Scientist: How does a binder cover a greasy patch between helices while accommodating the charges around its rim? That is the problem posed by this rubrerythrin diiron-binding domain-containing protein from unclassified Candidatus Cloacimonadota.

The target: MNNLSVNEVVEFALNIERNGKEFYEKALTRKDLSPQAKELLTKLRNEEIKHEAYFKTLGERQDLNEYMDPDGFSQTSSYLNSIVKAHIFNKPGAAVKLATEAKSMEEILKFAMQFEKDTLLYFHSLKEKTNNETAAKAVDAIIKEEIKHLEILGNYLDNL

The starting 80-residue minibinder: GLTPKEIIALFNSDDLKAFKKAAKKGASKEEIDKILEKMWDDFDKAIKDDDDLSEEEKEDLEVVLGLFILILTLIAEANQ

The two are predicted to dock like this:
């Protein structure tokens, strides 16, 4: 059976949002951004800040702690762990390194696109592992928001 | 926009109490699924019907609702 660790699923999602925030924060310090790129990256950074706060607050609810990962629960699904390990910003420091080492504003935006694609893959993979239609609908709400980020980035890149 | 503290207060309800009670007694998957479905419907309706929320705030709350229901579903699956 594919029993998902609640704490690990939440922690993976939280780390994704944190890493996105770090990438956008570092990218915004660059001197080669157009005013329009600054506006876009600011919007996306602010969304990651909100998402990190949401995940942290809900994942740290004390009234839910006694229900999370009961005794004898196995580790996270190897499939989801593989998705997380392949995420562009998974390696410690990768978000800041890629934002710093990017050779152009265009490369920054392509890294942002890859971040959004990898994040969508995580949530779609999580949706595939749920056994509940309400849970699938719930994950769809999250996916819909991440798709909006991808659409905004794609439209900007198409008009460079 | 809403603070994380305000968001968490919105999801503190009789539906959540019903979920906790069912989870603690080891209720069936079918019973848990019905509680989660009702919880989604009640919260979604409350968000959409709130005339004081902007469209952006409603969208943000739908994401938070999605995450909240996902966490509760994972909790229920872990206890089966």
């Amino acid at each position: 059976m594919n029993n998902l660790s609640v704490n690990e699923v939440v922690e993976f999602a939280l780390n994704i949002e944190r890493n996105g925030k770090e990438f956008y924060e570092k990218a915004l310090t660059r001197k080669d951004l157009s005013p329009q790129a600054k506006e876009l990256l600011t919007k996306l950074r602010n969304e990651e800040i909100k998402h990190e706060a949401y995940f942290k607050t809900l994942g740290e609810r004390q009234d839910l702690n006694e229900y999370m990962d009961p005794d004898g629960f196995s580790q996270t699904s190897s499939y989801l762990n593989s998705i997380v390990k392949a995420h562009i910003f998974n390696k410690p420091g990768a978000a800041v390194k890629l934002a710093t080492e990017a050779k152009s504003m265009e490369e920054i935006l392509k890294f942002a696109m890859q971040f959004e694609k990898d994040t969508l893959l995580y949530f779609h993979s999580l949706k595939e592992k749920t056994n509940n239609e309400t849970a699938a609908k719930a994950v769809d709400a999250i996916i819909k928001e991440e798709i909006k980020h991808l659409e905004i980035l794609g439209n900007y890149l198409d008009n460079l | 926009g809403l603070t994380p503290k305000e968001i968490i207060a919105l999801f503190n309800s009789d539906d959540l109490k019903a979920f906790k009670k069912a989870a603690k007694k080891g209720a069936s998957k079918e019973e848990i699924d019905k509680i989660l479905e009702k919880m989604w419907d009640d919260f979604d309706k409350a968000i959409k019907d709130d005339d004081d929320l902007s469209e952006e705030e409603k969208e943000d709350l739908e994401v938070v609702l999605g995450l909240f229901i996902l966490i509760l579903t994972l909790i229920a699956e872990a206890n089966q």

Colleague: The binder's fourth helix lies along that patch. Every structure and binding outcome here is a computed prediction, with no experimental measurement behind it.

Scientist: What does Glu59Lys+Phe68Ile do in that helix?

Colleague: It is predicted to diminish binding sharply. Lys59 pairs with target Glu145 but faces target Lys148, formerly a salt-bridge partner. The smaller Ile68 still meets target Leu58. Either replacement could be responsible.

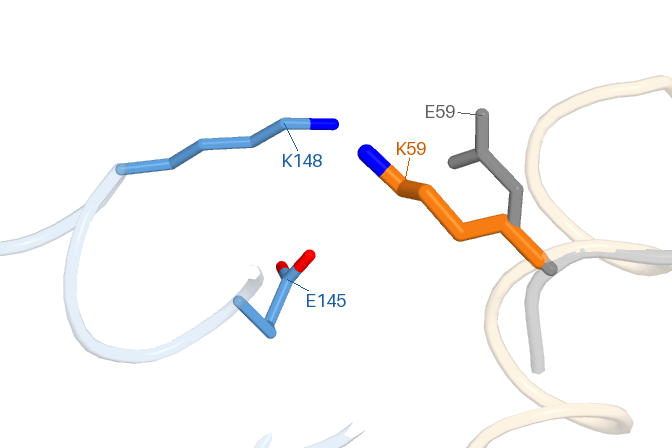
Glu59Lys near target Glu145 and Lys148, with the old side chain gray, the new one orange and target residues blue. In every panel, a dashed line is a polar contact in that particular model; the text counts only contacts that most of the models share.

Scientist: And Gly66Leu, in the same helix?

Colleague: That is predicted to diminish binding. Glycine only grazes target Ala138 and Ile142, while leucine presses against Ala138 and Ala141. Binder Ile7 loses target Tyr54, so the added bulk may shift the fit.

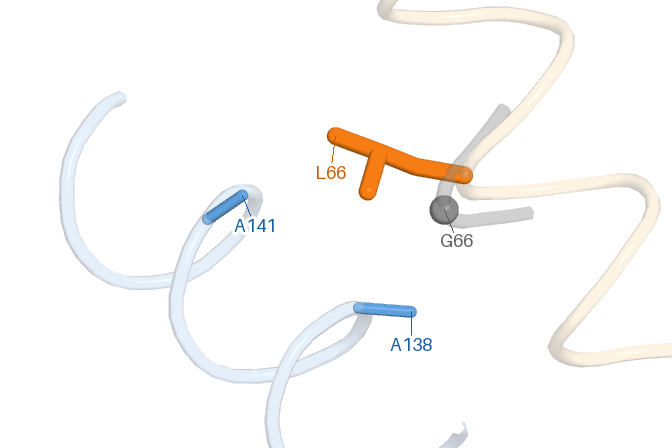
Gly66Leu beside target Ala138 and Ala141.

Scientist: What about Leu74Trp, near that helix's end?

Colleague: This too is predicted to diminish binding. Leucine nestles against target Leu4, Val6 and Val9. Tryptophan trades Leu4 for Leu126, and its rigid rings may suit this aliphatic corner less well.

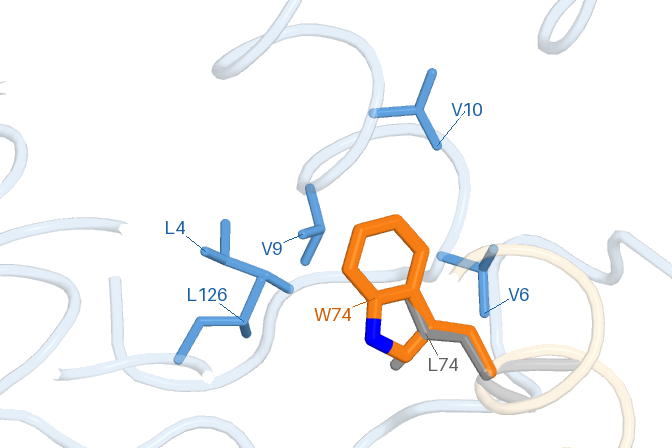
Leu74Trp among target Leu4, Val6, Val9, Val10 and Leu126.

Scientist: How does Asp41Gly+Phe68Trp fare?

Colleague: The pair is predicted to diminish binding. Glycine in the third helix gives up a marginal contact with target Lys137, while Trp68 reaches beyond target Leu58 to Arg61 and Leu64. This variant cannot separate their effects.

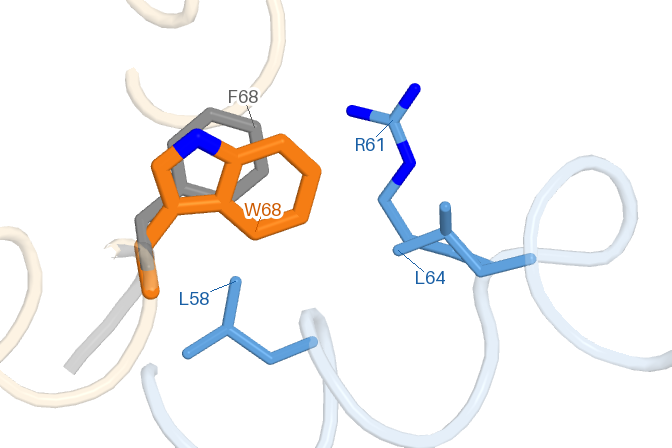
Phe68Trp beside target Leu58, Arg61 and Leu64.

Scientist: What happens with Leu72Ser in the fourth helix?

Colleague: It is predicted to diminish binding. Leucine rests on target Leu64, whereas serine makes no lasting contact, probably being too short and polar to cover that surface.

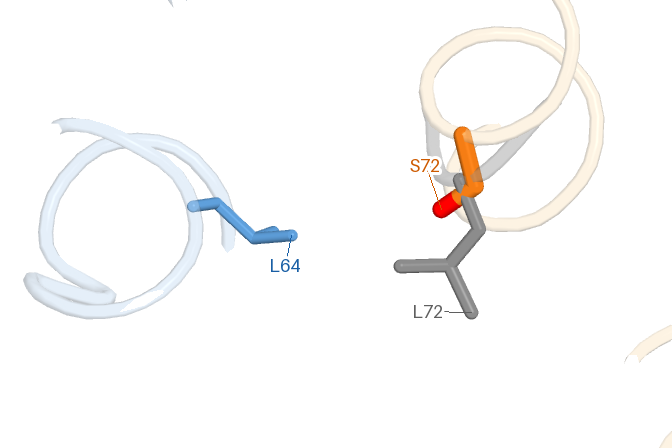
Leu72Ser near target Leu64.

Scientist: And Lys24Asn+Ala78Val?

Colleague: Predicted binding stays about level, so neither is kept. In the second helix, Asn24 exchanges a salt bridge with target Glu66 for a hydrogen bond and packing with Tyr67. Near the binder's tip, Val78 keeps target Phe73 and adds Pro70.

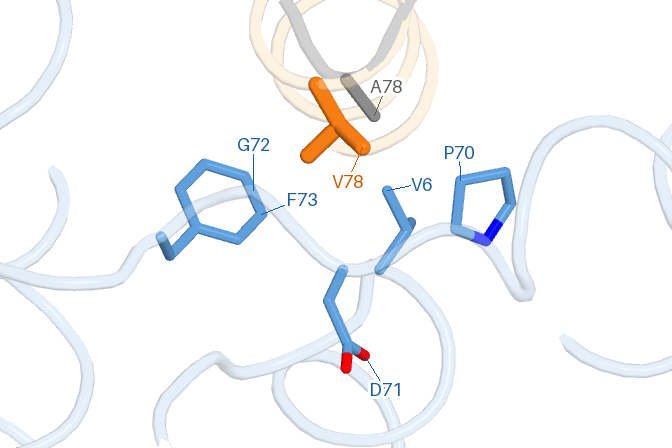
Ala78Val near target Pro70 and Phe73.

Scientist: What does Ile71Ala do, back in the fourth helix?

Colleague: The replacement is predicted to diminish binding. Isoleucine spans target Val10 and Leu58, but alanine only brushes Val6, presumably leaving a hydrophobic gap.

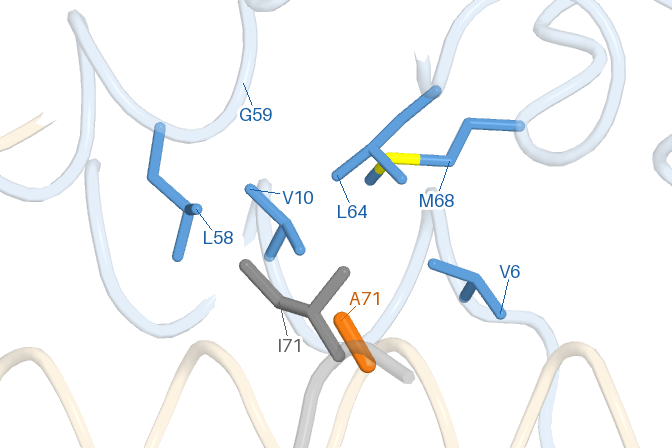
Ile71Ala near target Val6, Val10 and Leu58.

Scientist: And Phe68Trp alone?

Colleague: Even alone, it is predicted to diminish binding. It again adds target Arg61 and Leu64 to Leu58, while binder Ala23 loses target Tyr67. The larger side chain may disturb neighboring packing.

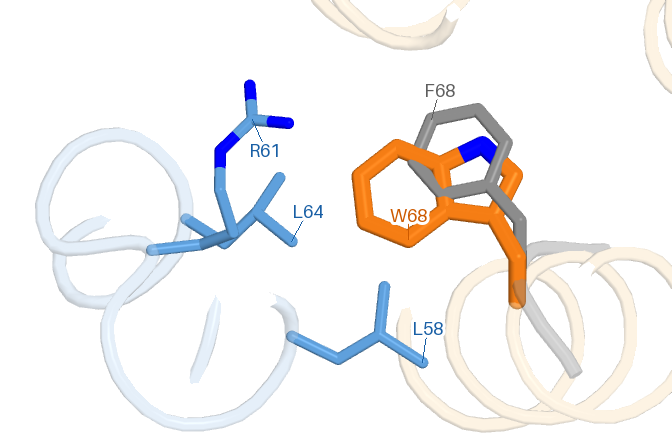
Phe68Trp with target Leu58, Arg61 and Leu64.

Scientist: What about Leu67Ile, one position earlier?

Colleague: It is predicted to boost binding, and becomes the best design so far. Isoleucine keeps leucine's contacts with target Phe55 and Leu58 and adds Tyr54 and Ile142. Branching nearer the backbone apparently lets the same volume fit both flanking helices.

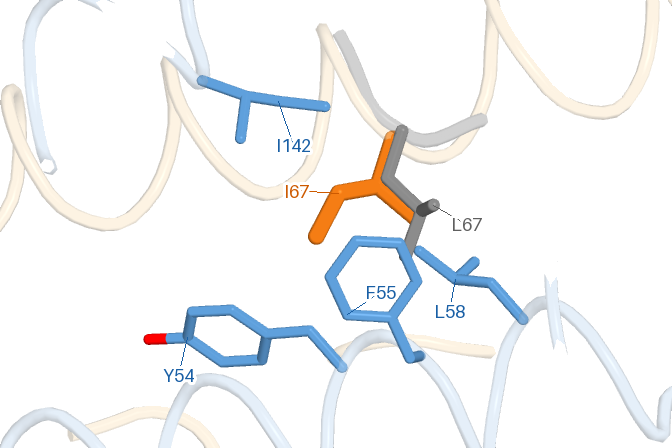
Leu67Ile among target Tyr54, Phe55, Leu58 and Ile142.

Scientist: With Ile67 in place, what does Val63Phe+Thr73Val do?

Colleague: Together they are predicted to boost binding, and both join the best design so far. Phe63 retains valine's contacts with target Tyr54 and Glu145 and adds His51, Phe55 and Ile142, plausibly filling a partly aromatic pocket. Val73 meets target Ala135 as threonine does, without the hydroxyl. Their separate contributions are unknown.

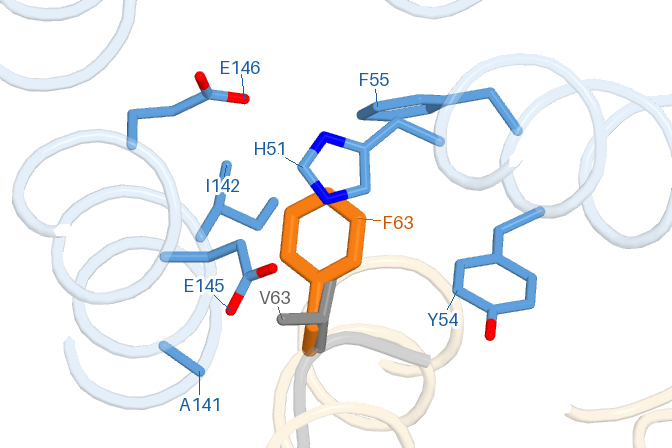
Val63Phe among target His51, Tyr54, Phe55, Ile142 and Glu145.

Scientist: And Glu37Lys, in the third helix?

Colleague: Predicted binding is essentially unchanged, and Glu37 stays. Glutamate skims target Thr134, while lysine approaches the similarly charged Lys137. Solvent may soften that repulsion.

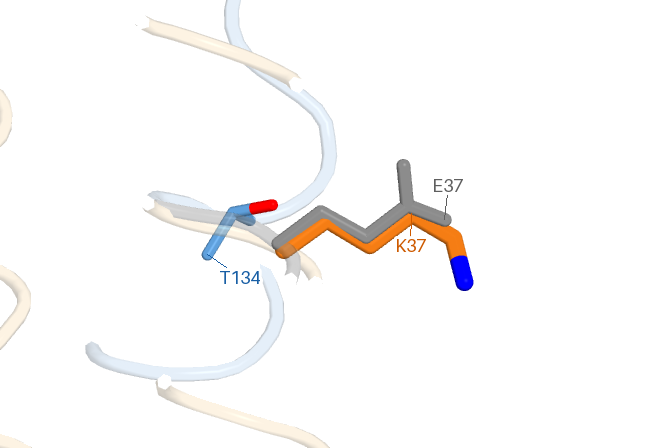
Glu37Lys near target Thr134.

Scientist: How about Asp33Ser+Glu59Asp?

Colleague: This leaves predicted binding much the same, and is not carried forward. Ser33, in the third helix, loses the hydrogen bond to target Asn132. Asp59 preserves the salt bridge to target Lys148, though it also nears the acidic Glu145.

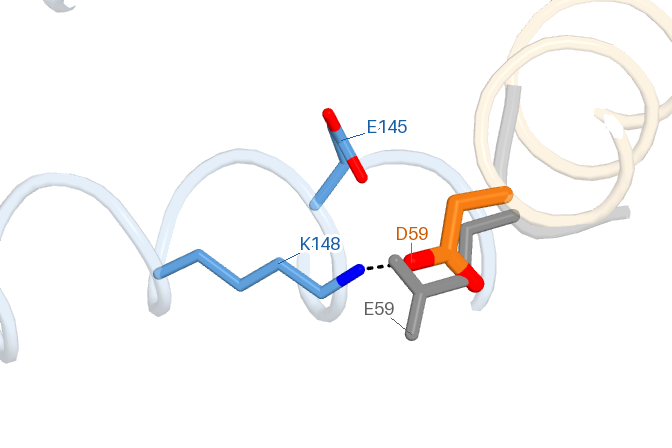
Glu59Asp near target Glu145 and Lys148.

Scientist: What happens with Phe63Asn?

Colleague: It is predicted to diminish binding greatly. Asparagine forms a hydrogen bond with target Glu145 but gives up the ring's packing against His51, Tyr54, Phe55 and Ile142. A polar bond seems a poor substitute for that buried surface.

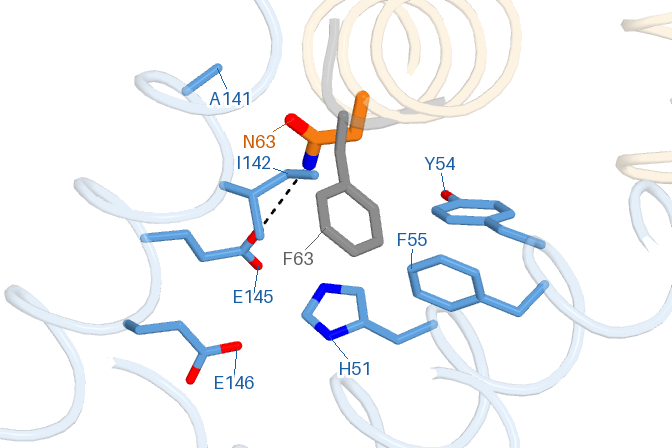
Phe63Asn among target His51, Tyr54, Phe55, Ile142 and Glu145.

Scientist: And Glu77Val, near the binder's end?

Colleague: Predicted binding holds roughly steady, so Glu77 remains. Glutamate hardly reaches target Thr130 and valine finds no consistent partner, suggesting a peripheral position.

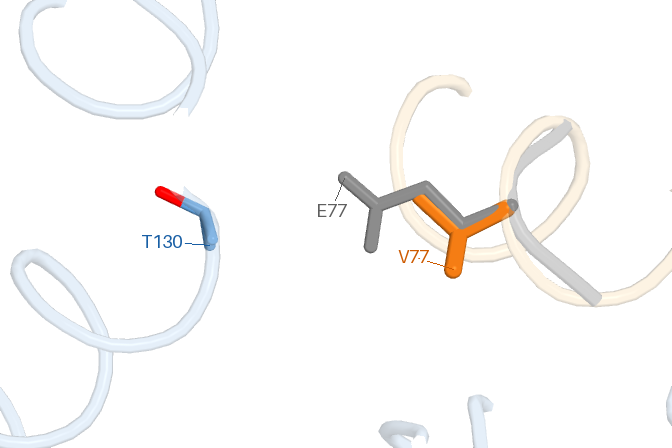
Glu77Val near target Thr130.

Scientist: What about Ile69Tyr, midway along the fourth helix?

Colleague: That variant is predicted to diminish binding substantially. Tyrosine keeps isoleucine's contact with target Ala138 and adds Thr134, while binder Ile7 loses target Leu58. The ring may be too bulky for the helices to sit closely.

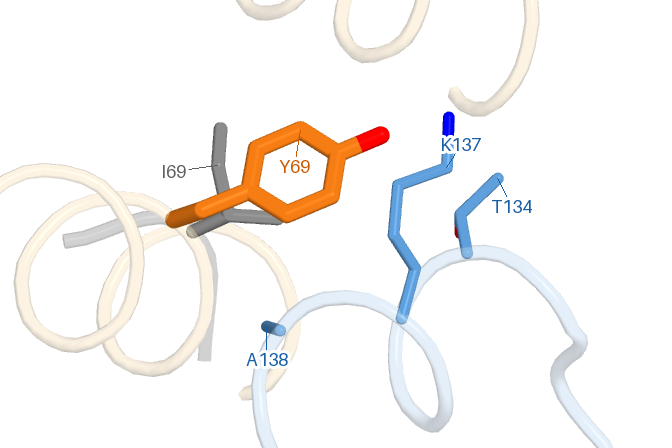
Ile69Tyr beside target Thr134, Lys137 and Ala138.

Scientist: How does Lys24Glu+Glu59Lys fare?

Colleague: The double charge reversal is predicted to diminish binding. Glu24 gains a hydrogen bond to target Tyr67 but faces Glu66, formerly its position's salt-bridge partner. Lys59 swaps target Lys148 for Glu47 and Glu145, yet approaches Lys50. Either repulsion could contribute.

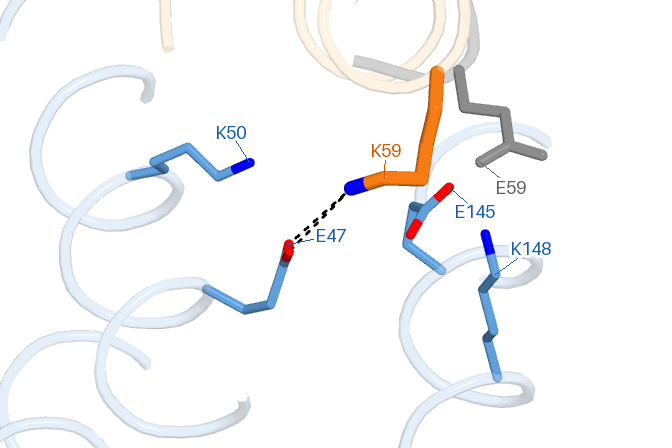
Glu59Lys among target Glu47, Lys50, Glu145 and Lys148.

Scientist: And Ile69Val?

Colleague: Predicted binding hardly moves, and Ile69 is retained. Valine still rests on target Ala138, so a compact branched side chain appears sufficient.

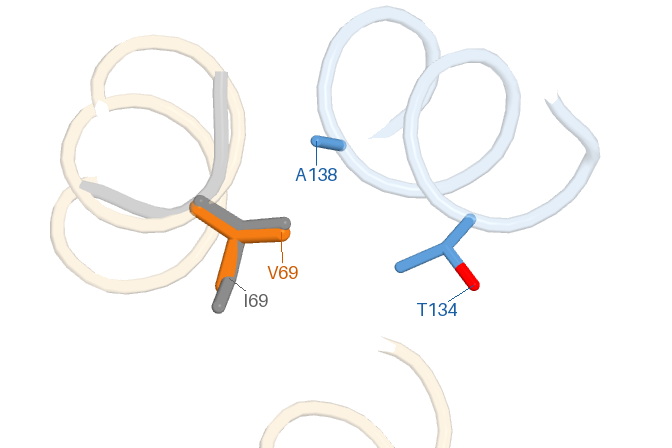
Ile69Val beside target Thr134 and Ala138.

Scientist: Which design comes out best overall?

Colleague: The one carrying Val63Phe+Leu67Ile+Thr73Val, which is predicted to boost binding greatly over the start, with a confidently modelled interface.

Its sequence: GLTPKEIIALFNSDDLKAFKKAAKKGASKEEIDKILEKMWDDFDKAIKDDDDLSEEEKEDLEFVLGIFILILVLIAEANQ

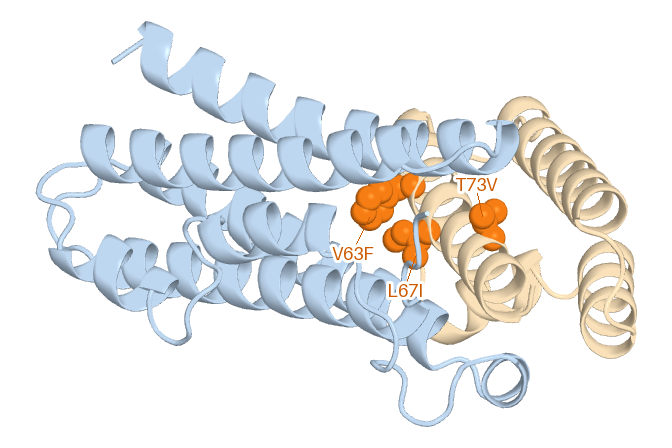
The final complex, with the target pale blue, the binder pale orange and side chains that differ from the start as orange spheres.

Scientist: So what does this target want from a binder?

Colleague: The predictions favor a closely fitted hydrophobic face on the fourth helix. Binder Phe63 and Ile67 supply an aromatic ring and a branched aliphatic chain against target Tyr54, Phe55 and Ile142. Binder Ile71, Leu72 and Leu74 extend that nonpolar face, with Phe68 on target Leu58 and compact side chains at binder positions 69 and 73.

At the rim, they favor keeping an acid at binder position 59 near target Lys148, although that evidence comes from paired replacements. Binder positions 37 and 77 appear tolerant. The predictions argue against small polar residues at 63 or 72, alanine at 71, and extra bulk at 66, 68, 69 or 74, even when it reaches more of the target.